A protein surface that mixes oily side chains with charged ones poses a double problem. A binder has to cover the nonpolar groups closely, yet any charge it hides from water needs a polar partner in return. The site considered here, on the competence protein ComFB from Pseudomonadota, is such a surface: leucine, methionine and phenylalanine lie among many acidic residues and a few arginines.

The target sequence was: MVFNFEQVHNYYERLVFEEVAGRARAHPSFTADMLADVACVALNRLPARYVRHDVDMMFYLTEQERQAIELSLEEVLQFAFGFVGARAAKQVA

The starting design, an 86-residue minibinder, was: GREAVARKIEGTQQTARERHRGLVAEAARTGDPEVKEAVRRFERYLVVLAILEAELAAIEPGPEADKKIRVVERKAEVLSRDIARS

Folding the sequences together gives this model.
Amino acid sequence: MVFNFEQVHNYYERLVFEEVAGRARAHPSFTADMLADVACVALNRLPARYVRHDVDMMFYLTEQERQAIELSLEEVLQFAFGFVGARAAKQVA
Amino acid sequence: GREAVARKIEGTQQTARERHRGLVAEAARTGDPEVKEAVRRFERYLVVLAILEAELAAIEPGPEADKKIRVVERKAEVLSRDIARS
Repeated sequence: MVFNFEQVHNYYERLVFEEVAGRARAHPSFTADMLADVACVALNRLPARYVRHDVDMMFYLTEQERQAIELSLEEVLQFAFGFVGARAAKQVA
Repeated sequence: GREAVARKIEGTQQTARERHRGLVAEAARTGDPEVKEAVRRFERYLVVLAILEAELAAIEPGPEADKKIRVVERKAEVLSRDIARS
């Protein structure tokens, strides 16, 4: 019997990476390392949703669950940028 | 905008239909359970893409329209990448 776990991934990973990249222009003082930290903070605050295929998440969710995910993603990203920024400011001081 | 997102959805639908057609033919020829599962997965892609297309079309002009369009765009991009890996 041969096992293949290569397809298993967290649903949110690419969504977070793209959102952080898209918002980076609004945070010009954030280094590449800080933006990676933002992604880590955001992912650690989102529910763990492991799938083999992203469509399985999108297909089986109710409309209510889909809307809750969109709101949660926005809130988590706002928090993550604030958290990393505040930490960096403290380190410089 | 809405037009760019509509074109993205239409392109993704075209790709998914082409892949689905090929997978259906292969499943019929081989009976391979992995191919049969891929057929069902691409049927799910087509269902979700149709929902996104309907959601985009239902967005009314107004102060929230741009935000709603961006949500649809994000979902379409997720599906497009998922299909490419499938």

Every structure and outcome described here came from a model's prediction, and none from an experiment.

The binder met the target with its second and third helices. Helix 2 lay mainly against the target stretch from H53 to Y60, while helix 3 shared part of that stretch and also reached target R14, L15, E18, E19 and E70. Each candidate was made from the best design so far, called the baseline, and judged against it. A swap was carried forward only if its candidate became the new baseline.

The first candidate carried D82Q, in helix 3, and its predicted binding outcome against the baseline was a large loss. Binder D82 had rested against target H53 and D54 and hydrogen-bonded to the backbone of D54 and V55. An aspartate so close to another looks like a liability, but with neutral glutamine the model could not place the binder reliably. Backbone NH groups suit a carboxylate and cannot easily move to meet a longer side chain, so those hydrogen bonds probably outweighed the repulsion.

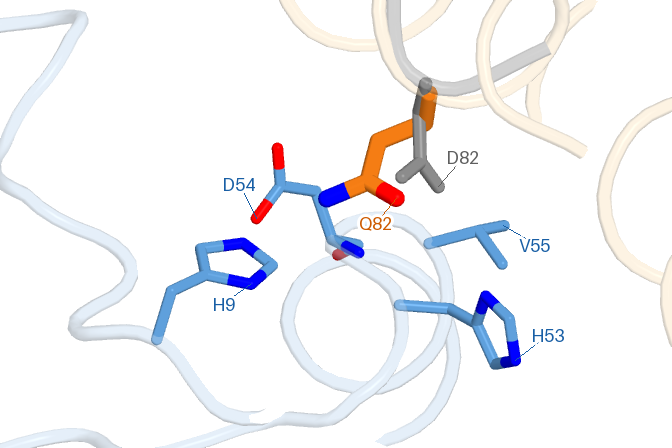
D82Q laid onto the earlier design's pose, with the old side chain in gray, the new one in orange, and target H9, H53, D54 and V55 in blue. The close-ups each come from a single predicted structure, whose polar contacts are dashed; the text counts only contacts that most of the models share.

The modelled effect of R41T, in helix 2, was a reduction in binding. Binder R41 had hydrogen-bonded to target H53 while lying against H53 and V55. Arginine can do both jobs because its polar tip sits at the end of a long hydrocarbon stem. Short, branched threonine presumably lacked the reach, although its pose was too uncertain to show this.

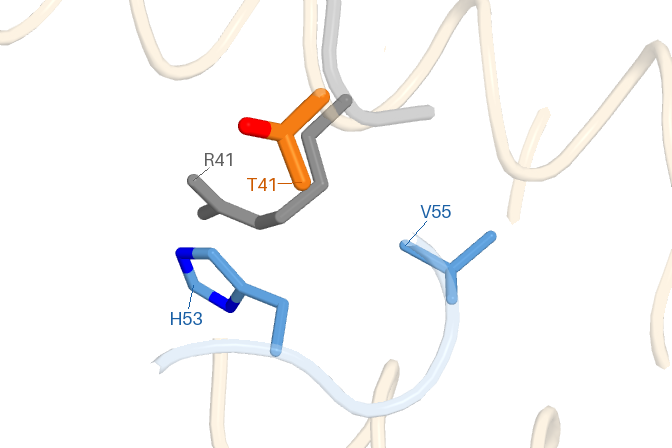
R41T beside target H53 and V55.

At the same position, R41H was predicted to be strongly destabilizing for binding, and it yielded no dependable pose. Histidine can form hydrogen bonds, but its rigid ring sits close to the backbone and is mostly uncharged at neutral pH. It may have been unable to span target H53 and V55 as arginine had.

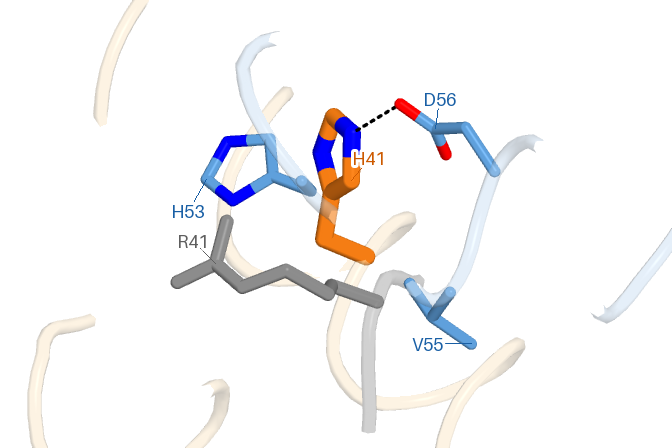
R41H with target H53, V55 and D56.

With V48E, in helix 2, the binder's computed hold on the target loosened sharply. Binder V48 had nestled against target M58 and F59, both nonpolar. A glutamate there would have to give up water without gaining a partner for its charge. That cost was a likely reason why the model found no convincing arrangement for the complex.

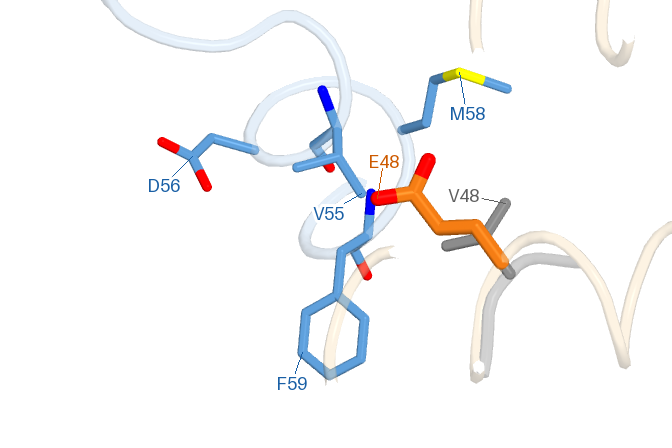
V48E laid onto the earlier design's pose, near target V55, D56, M58 and F59.

For Y45K, one turn earlier on that helix, the expected binding outcome was a heavy loss. The ring of binder Y45 had leaned on target V55, whereas the lysine candidate could not be positioned with any assurance. A thin, flexible chain ending in a charge was probably a poor replacement for a broad ring as cover for a valine.

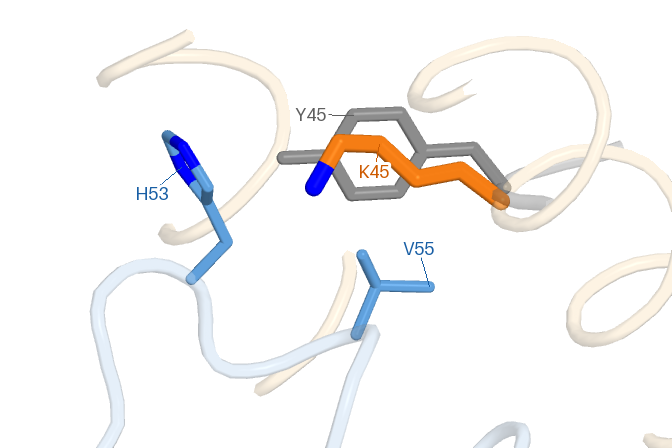
Y45K laid onto the earlier design's pose, next to target H53 and V55.

The predicted effect of V71K, in helix 3, was neutral for binding. Binder V71 had touched target E70, and lysine turned that contact into a salt bridge, while binder V78 lost touch with target L15. The changes may have offset each other, or the bridge may have been worth little, as is common when water already satisfies both charges. Valine stayed in the baseline.

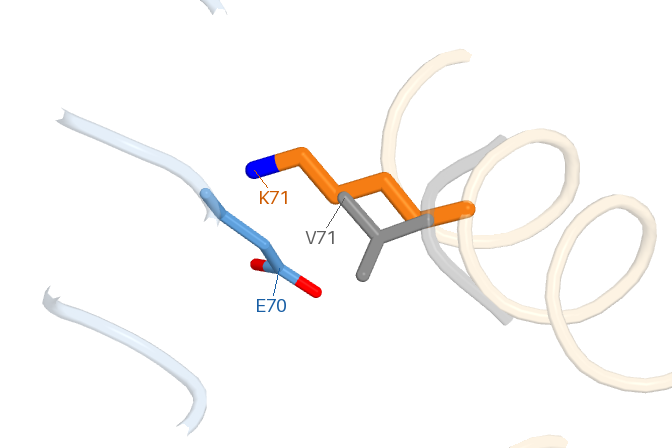
V71K opposite target E70.

The next candidate, D82F, was computed to be severely destabilizing for binding, with no trustworthy pose. A phenylalanine side chain is bulky and cannot accept the hydrogen bonds that aspartate had taken from the backbone of target D54 and V55. As with glutamine, removing the like charge apparently did not make up for losing that close polar fit.

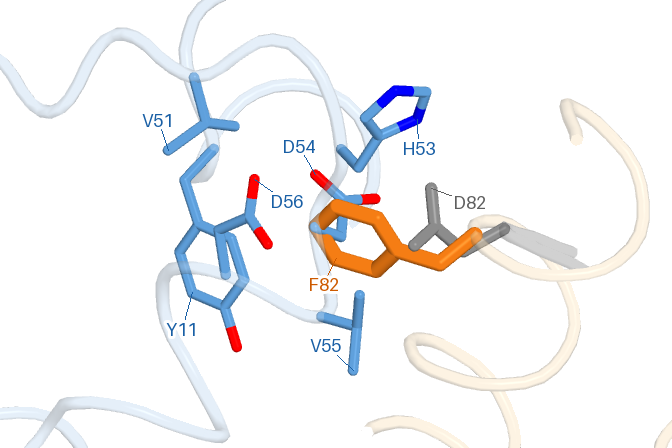
D82F laid onto the earlier design's pose, among target Y11, V51, H53, D54, V55 and D56.

With R41Q, the modelled grip on the target loosened greatly, and the binder's placement was left in doubt. Glutamine is flexible and can donate hydrogen bonds, but it is shorter than arginine and uncharged. Taken with threonine and histidine, it suggested that polarity alone was insufficient beside target H53 and V55. These swaps did not separate the value of arginine's length from that of its charge.

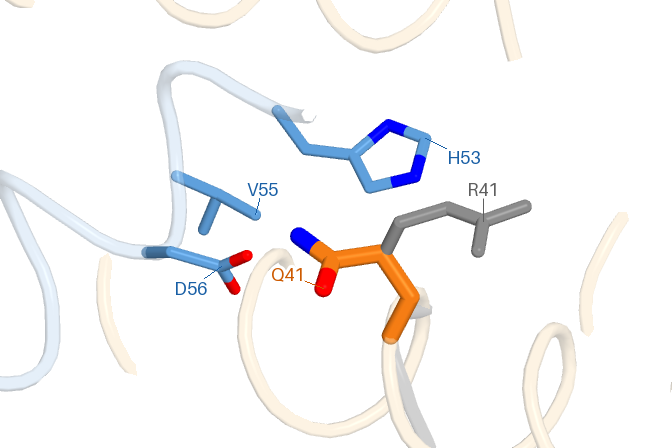
R41Q laid onto the earlier design's pose, with target H53, V55 and D56.

The binding outcome predicted for R44L, in helix 2, was a loss. Binder R44 had formed a salt bridge with target D56 and lain against the rings of F59 and Y60. Leucine could in principle suit those rings, but it offers nothing to an aspartate. The missing charge and shorter reach were plausible causes, though no reliable pose was available to check them.

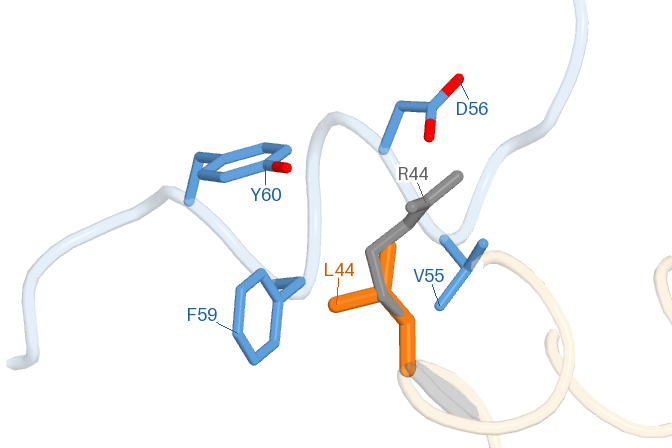
R44L near target V55, D56, F59 and Y60.

V48F was modelled as highly destabilizing for binding. Unlike glutamate, phenylalanine matched the nonpolar character of target M58 and F59, yet it too gave no credible complex. The space that valine filled was probably too small for a ring. Together, the two swaps suggested that this position was sensitive to size as well as polarity.

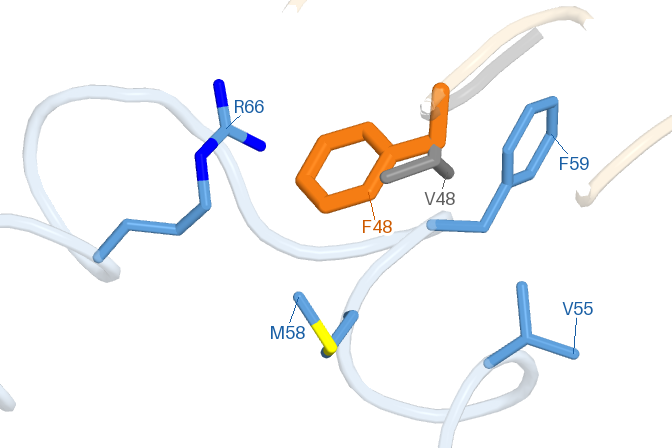
V48F among target V55, M58, F59 and R66.

With R81Y, in helix 3, the predicted hold on the target tightened greatly, and this candidate became the baseline. Binder R81 had made a salt bridge with target E18, but it had also lain against target R14, bringing positive charges together. Tyrosine gave up the bridge and kept the contact with R14. An aromatic face is a good partner for arginine's flat, charged end, so the swap probably turned a strained contact into a favorable one.

The neighbors shifted too. Binder R74 and E77 settled against target E18, and binder V78 against target R14, while binder V71 and L79 drew away from target E70 and V55, respectively.

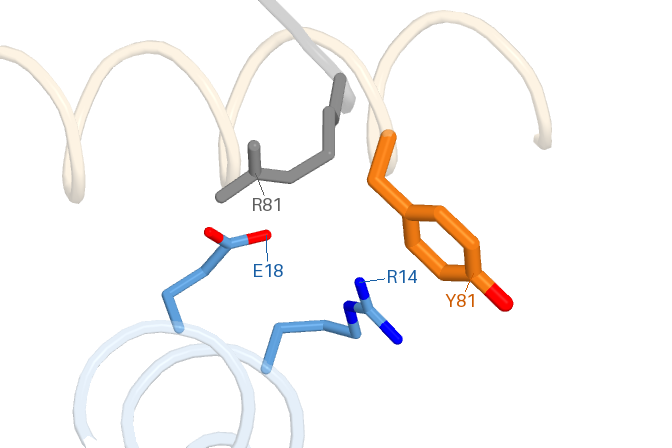
R81Y beside target R14 and E18.

Judged against the baseline that now held Y81, the computed effect of R44K on binding was neutral. Lysine preserved the salt bridge with target D56 and the contacts with F59 and Y60. It also added a hydrogen bond to Y60, and binder V71 regained target E70, without evident benefit. Set beside the leucine result, this suggested that either long, positive side chain could serve here. R44 was retained.

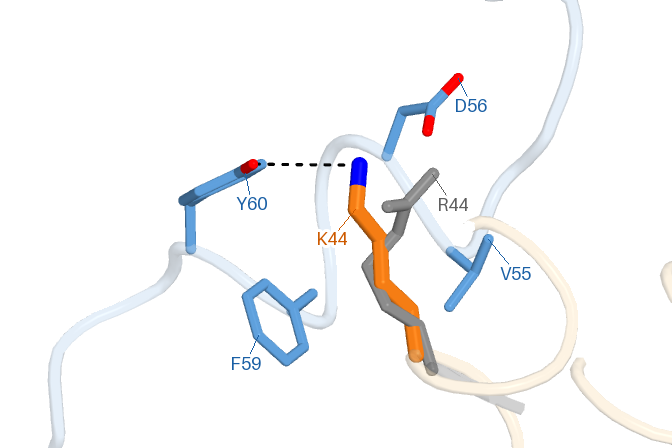
R44K with target V55, D56, F59 and Y60.

E77N, in helix 3, was predicted to be stabilizing for binding, and it joined R81Y in the baseline. Binder E77 had pressed against target E18, one carboxylate beside another. Asparagine kept the contact, removed the charge and hydrogen-bonded to E18, which likely explained the gain. The contrast with binder D82 is useful: both acids sat near a target acid, but D82 also had backbone hydrogen bonds to lose.

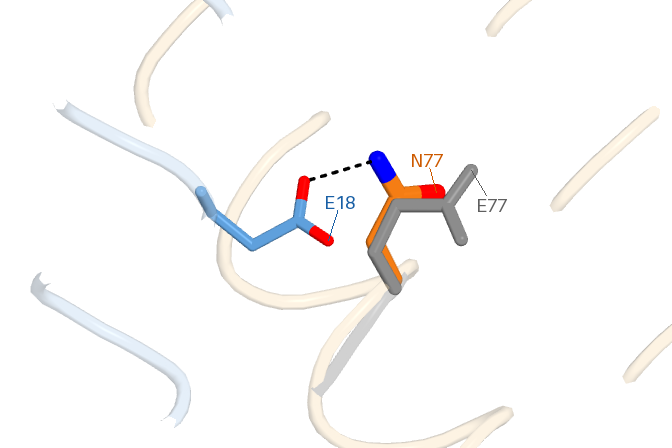
E77N next to target E18.

With R44P in helix 2 and K75Q in helix 3 together, the expected hold on the target loosened drastically. Proline kept only the contact with target F59, giving up D56 and Y60. Binder K75 had merely grazed target M58 and E70, whereas glutamine lay against M58 and R66 and hydrogen-bonded to target Y11. Elsewhere, binder E55 gained a salt bridge with target R66 but came up against the like charge of E63. Binder R41 lost target V55, and target E18 lost its contact with binder R74 and its hydrogen bond to N77.

Proline was the natural suspect, since it disrupts helices and removed a charge that seemed to matter. Neither swap was tried alone, however, so the blame could not be assigned.

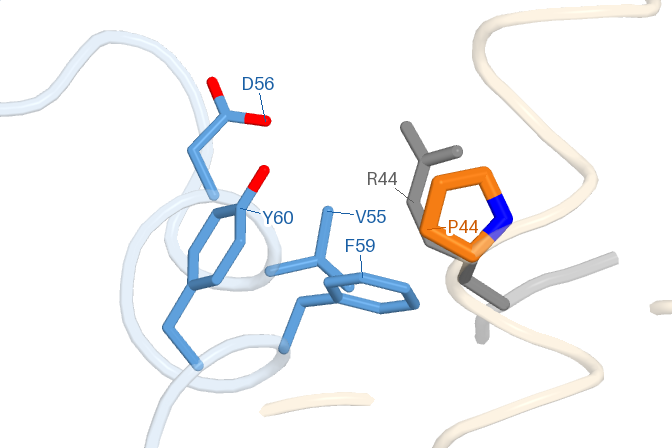
R44P near target V55, D56, F59 and Y60.

For R74M, in helix 3, the modelled binding outcome was a wash, and the baseline stood. Binder R74 had touched target L15 and E18 and formed salt bridges with E19 and E70. Methionine simply rested on E18 and E19. Meanwhile, binder R70 picked up a salt bridge with target E18 and a hydrogen bond to its backbone, and binder K75 settled onto target M58. Either these contacts compensated, or the original bridges had contributed little.

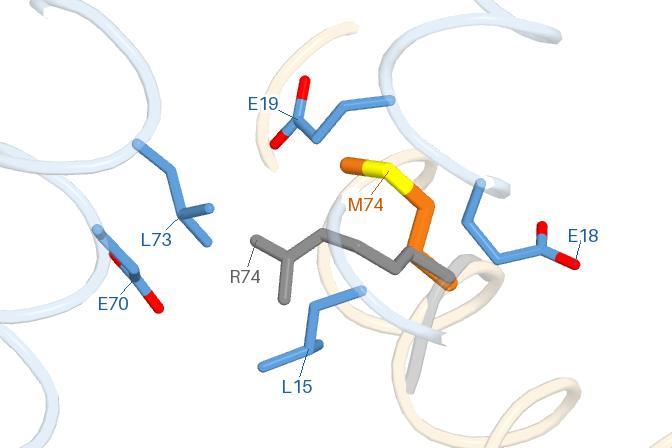
R74M among target L15, E18, E19, E70 and L73.

The predicted effect on binding of R74M combined with K75Y was an improvement, and both swaps entered the baseline. Where lysine had only brushed the target, tyrosine lay against M58, R66 and E70 and hydrogen-bonded to E70. Binder M74 again gave up arginine's salt bridges, but now reached target L15 and L73 as well as E18 and E19. Binder E55 also gained a salt bridge with target R66.

Because R74M alone had been neutral, the comparison pointed to K75Y, whose ring and hydroxyl seemed well suited to this partly oily, partly charged patch. Whether tyrosine needed the methionine beside it remained untested.

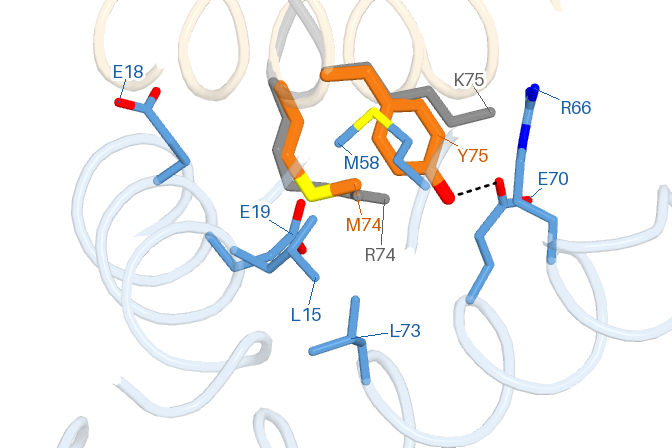
R74M and K75Y with target L15, E18, E19, M58, R66, E70 and L73.

With V78W, in helix 3, the computed hold on the target loosened by a wide margin. Binder V78 had fitted against target R14, L15 and D54. Tryptophan left R14, kept L15 and D54, reached target Y11 and M58, and hydrogen-bonded to D54. Those contacts alone did not explain the result. However, binder R44 lost target Y60, binder M74 slid from target E18 and E19 toward E70, and binder E55 met target E63. The large ring may have disturbed the seating of both helices.

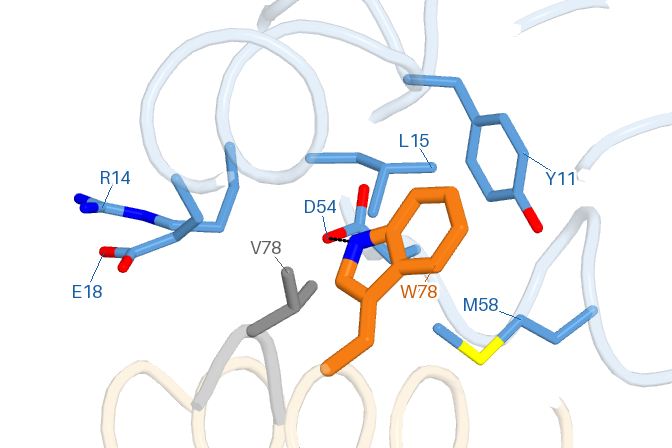
V78W among target Y11, R14, L15, E18, D54 and M58.

The candidate pairing N77K with D82H was predicted to be destabilizing for binding. Lysine still touched target E18, but it lost asparagine's hydrogen bond and formed no salt bridge despite the opposite charges. Histidine touched and hydrogen-bonded to target D54, yet lacked aspartate's backbone hydrogen bonds and its contact with H53. Binder Y75 also let go of target E70, and binder M74 of target E18. Gains elsewhere, including a salt bridge from binder E37 to target R52, evidently fell short. The result agreed with the earlier swaps at position 82, but either change could have contributed.

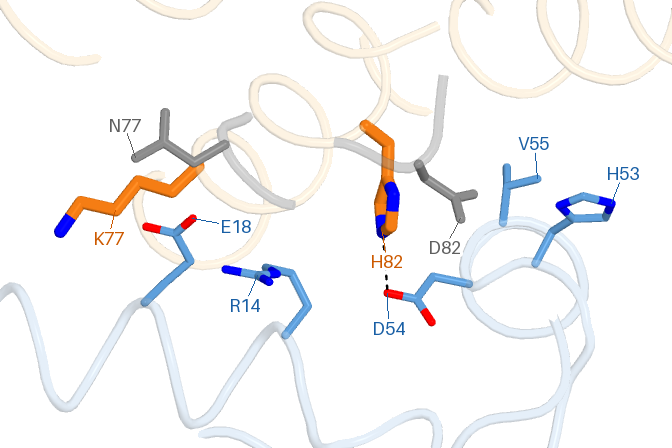
D82H and N77K with target R14, E18, H53, D54 and V55.

The best design overall carried R74M, K75Y, E77N and R81Y, all in helix 3. It was predicted to bind far better than the starting design, and its interface was modelled with confidence.

Its sequence was: GREAVARKIEGTQQTARERHRGLVAEAARTGDPEVKEAVRRFERYLVVLAILEAELAAIEPGPEADKKIRVVEMYANVLSYDIARS

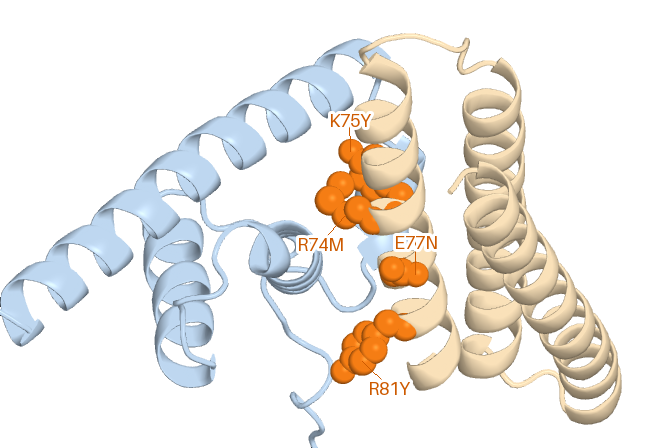
The whole final complex, with the target in pale blue, the binder in pale orange, and the side chains that differ from the start as orange spheres.

On binder helix 2, the predictions favored arginine at 41 against target H53 and V55, and a long positive side chain at 44 to pair with target D56 while lying along F59 and Y60. They also favored tyrosine at 45 over target V55 and a small nonpolar residue at 48 against target M58 and F59. On helix 3, they preferred compact valine at 78 and aspartate at 82, where it met the backbone of target D54 and V55. Facing the target's charged groups, the gains came with uncharged residues: tyrosine at 81 against target R14, asparagine at 77 bonding to target E18, and tyrosine at 75 across target M58, R66 and E70, with methionine acceptable beside it at 74.

The predictions argued against large rings at 48 and 78, charges at the nonpolar contacts of 45 and 48, and shorter, uncharged replacements at 41 and 44. They gave little reason to add a salt bridge for its own sake. They favored relieving like-charge pairs, except where the charged residue was also hydrogen-bonded to the target's backbone.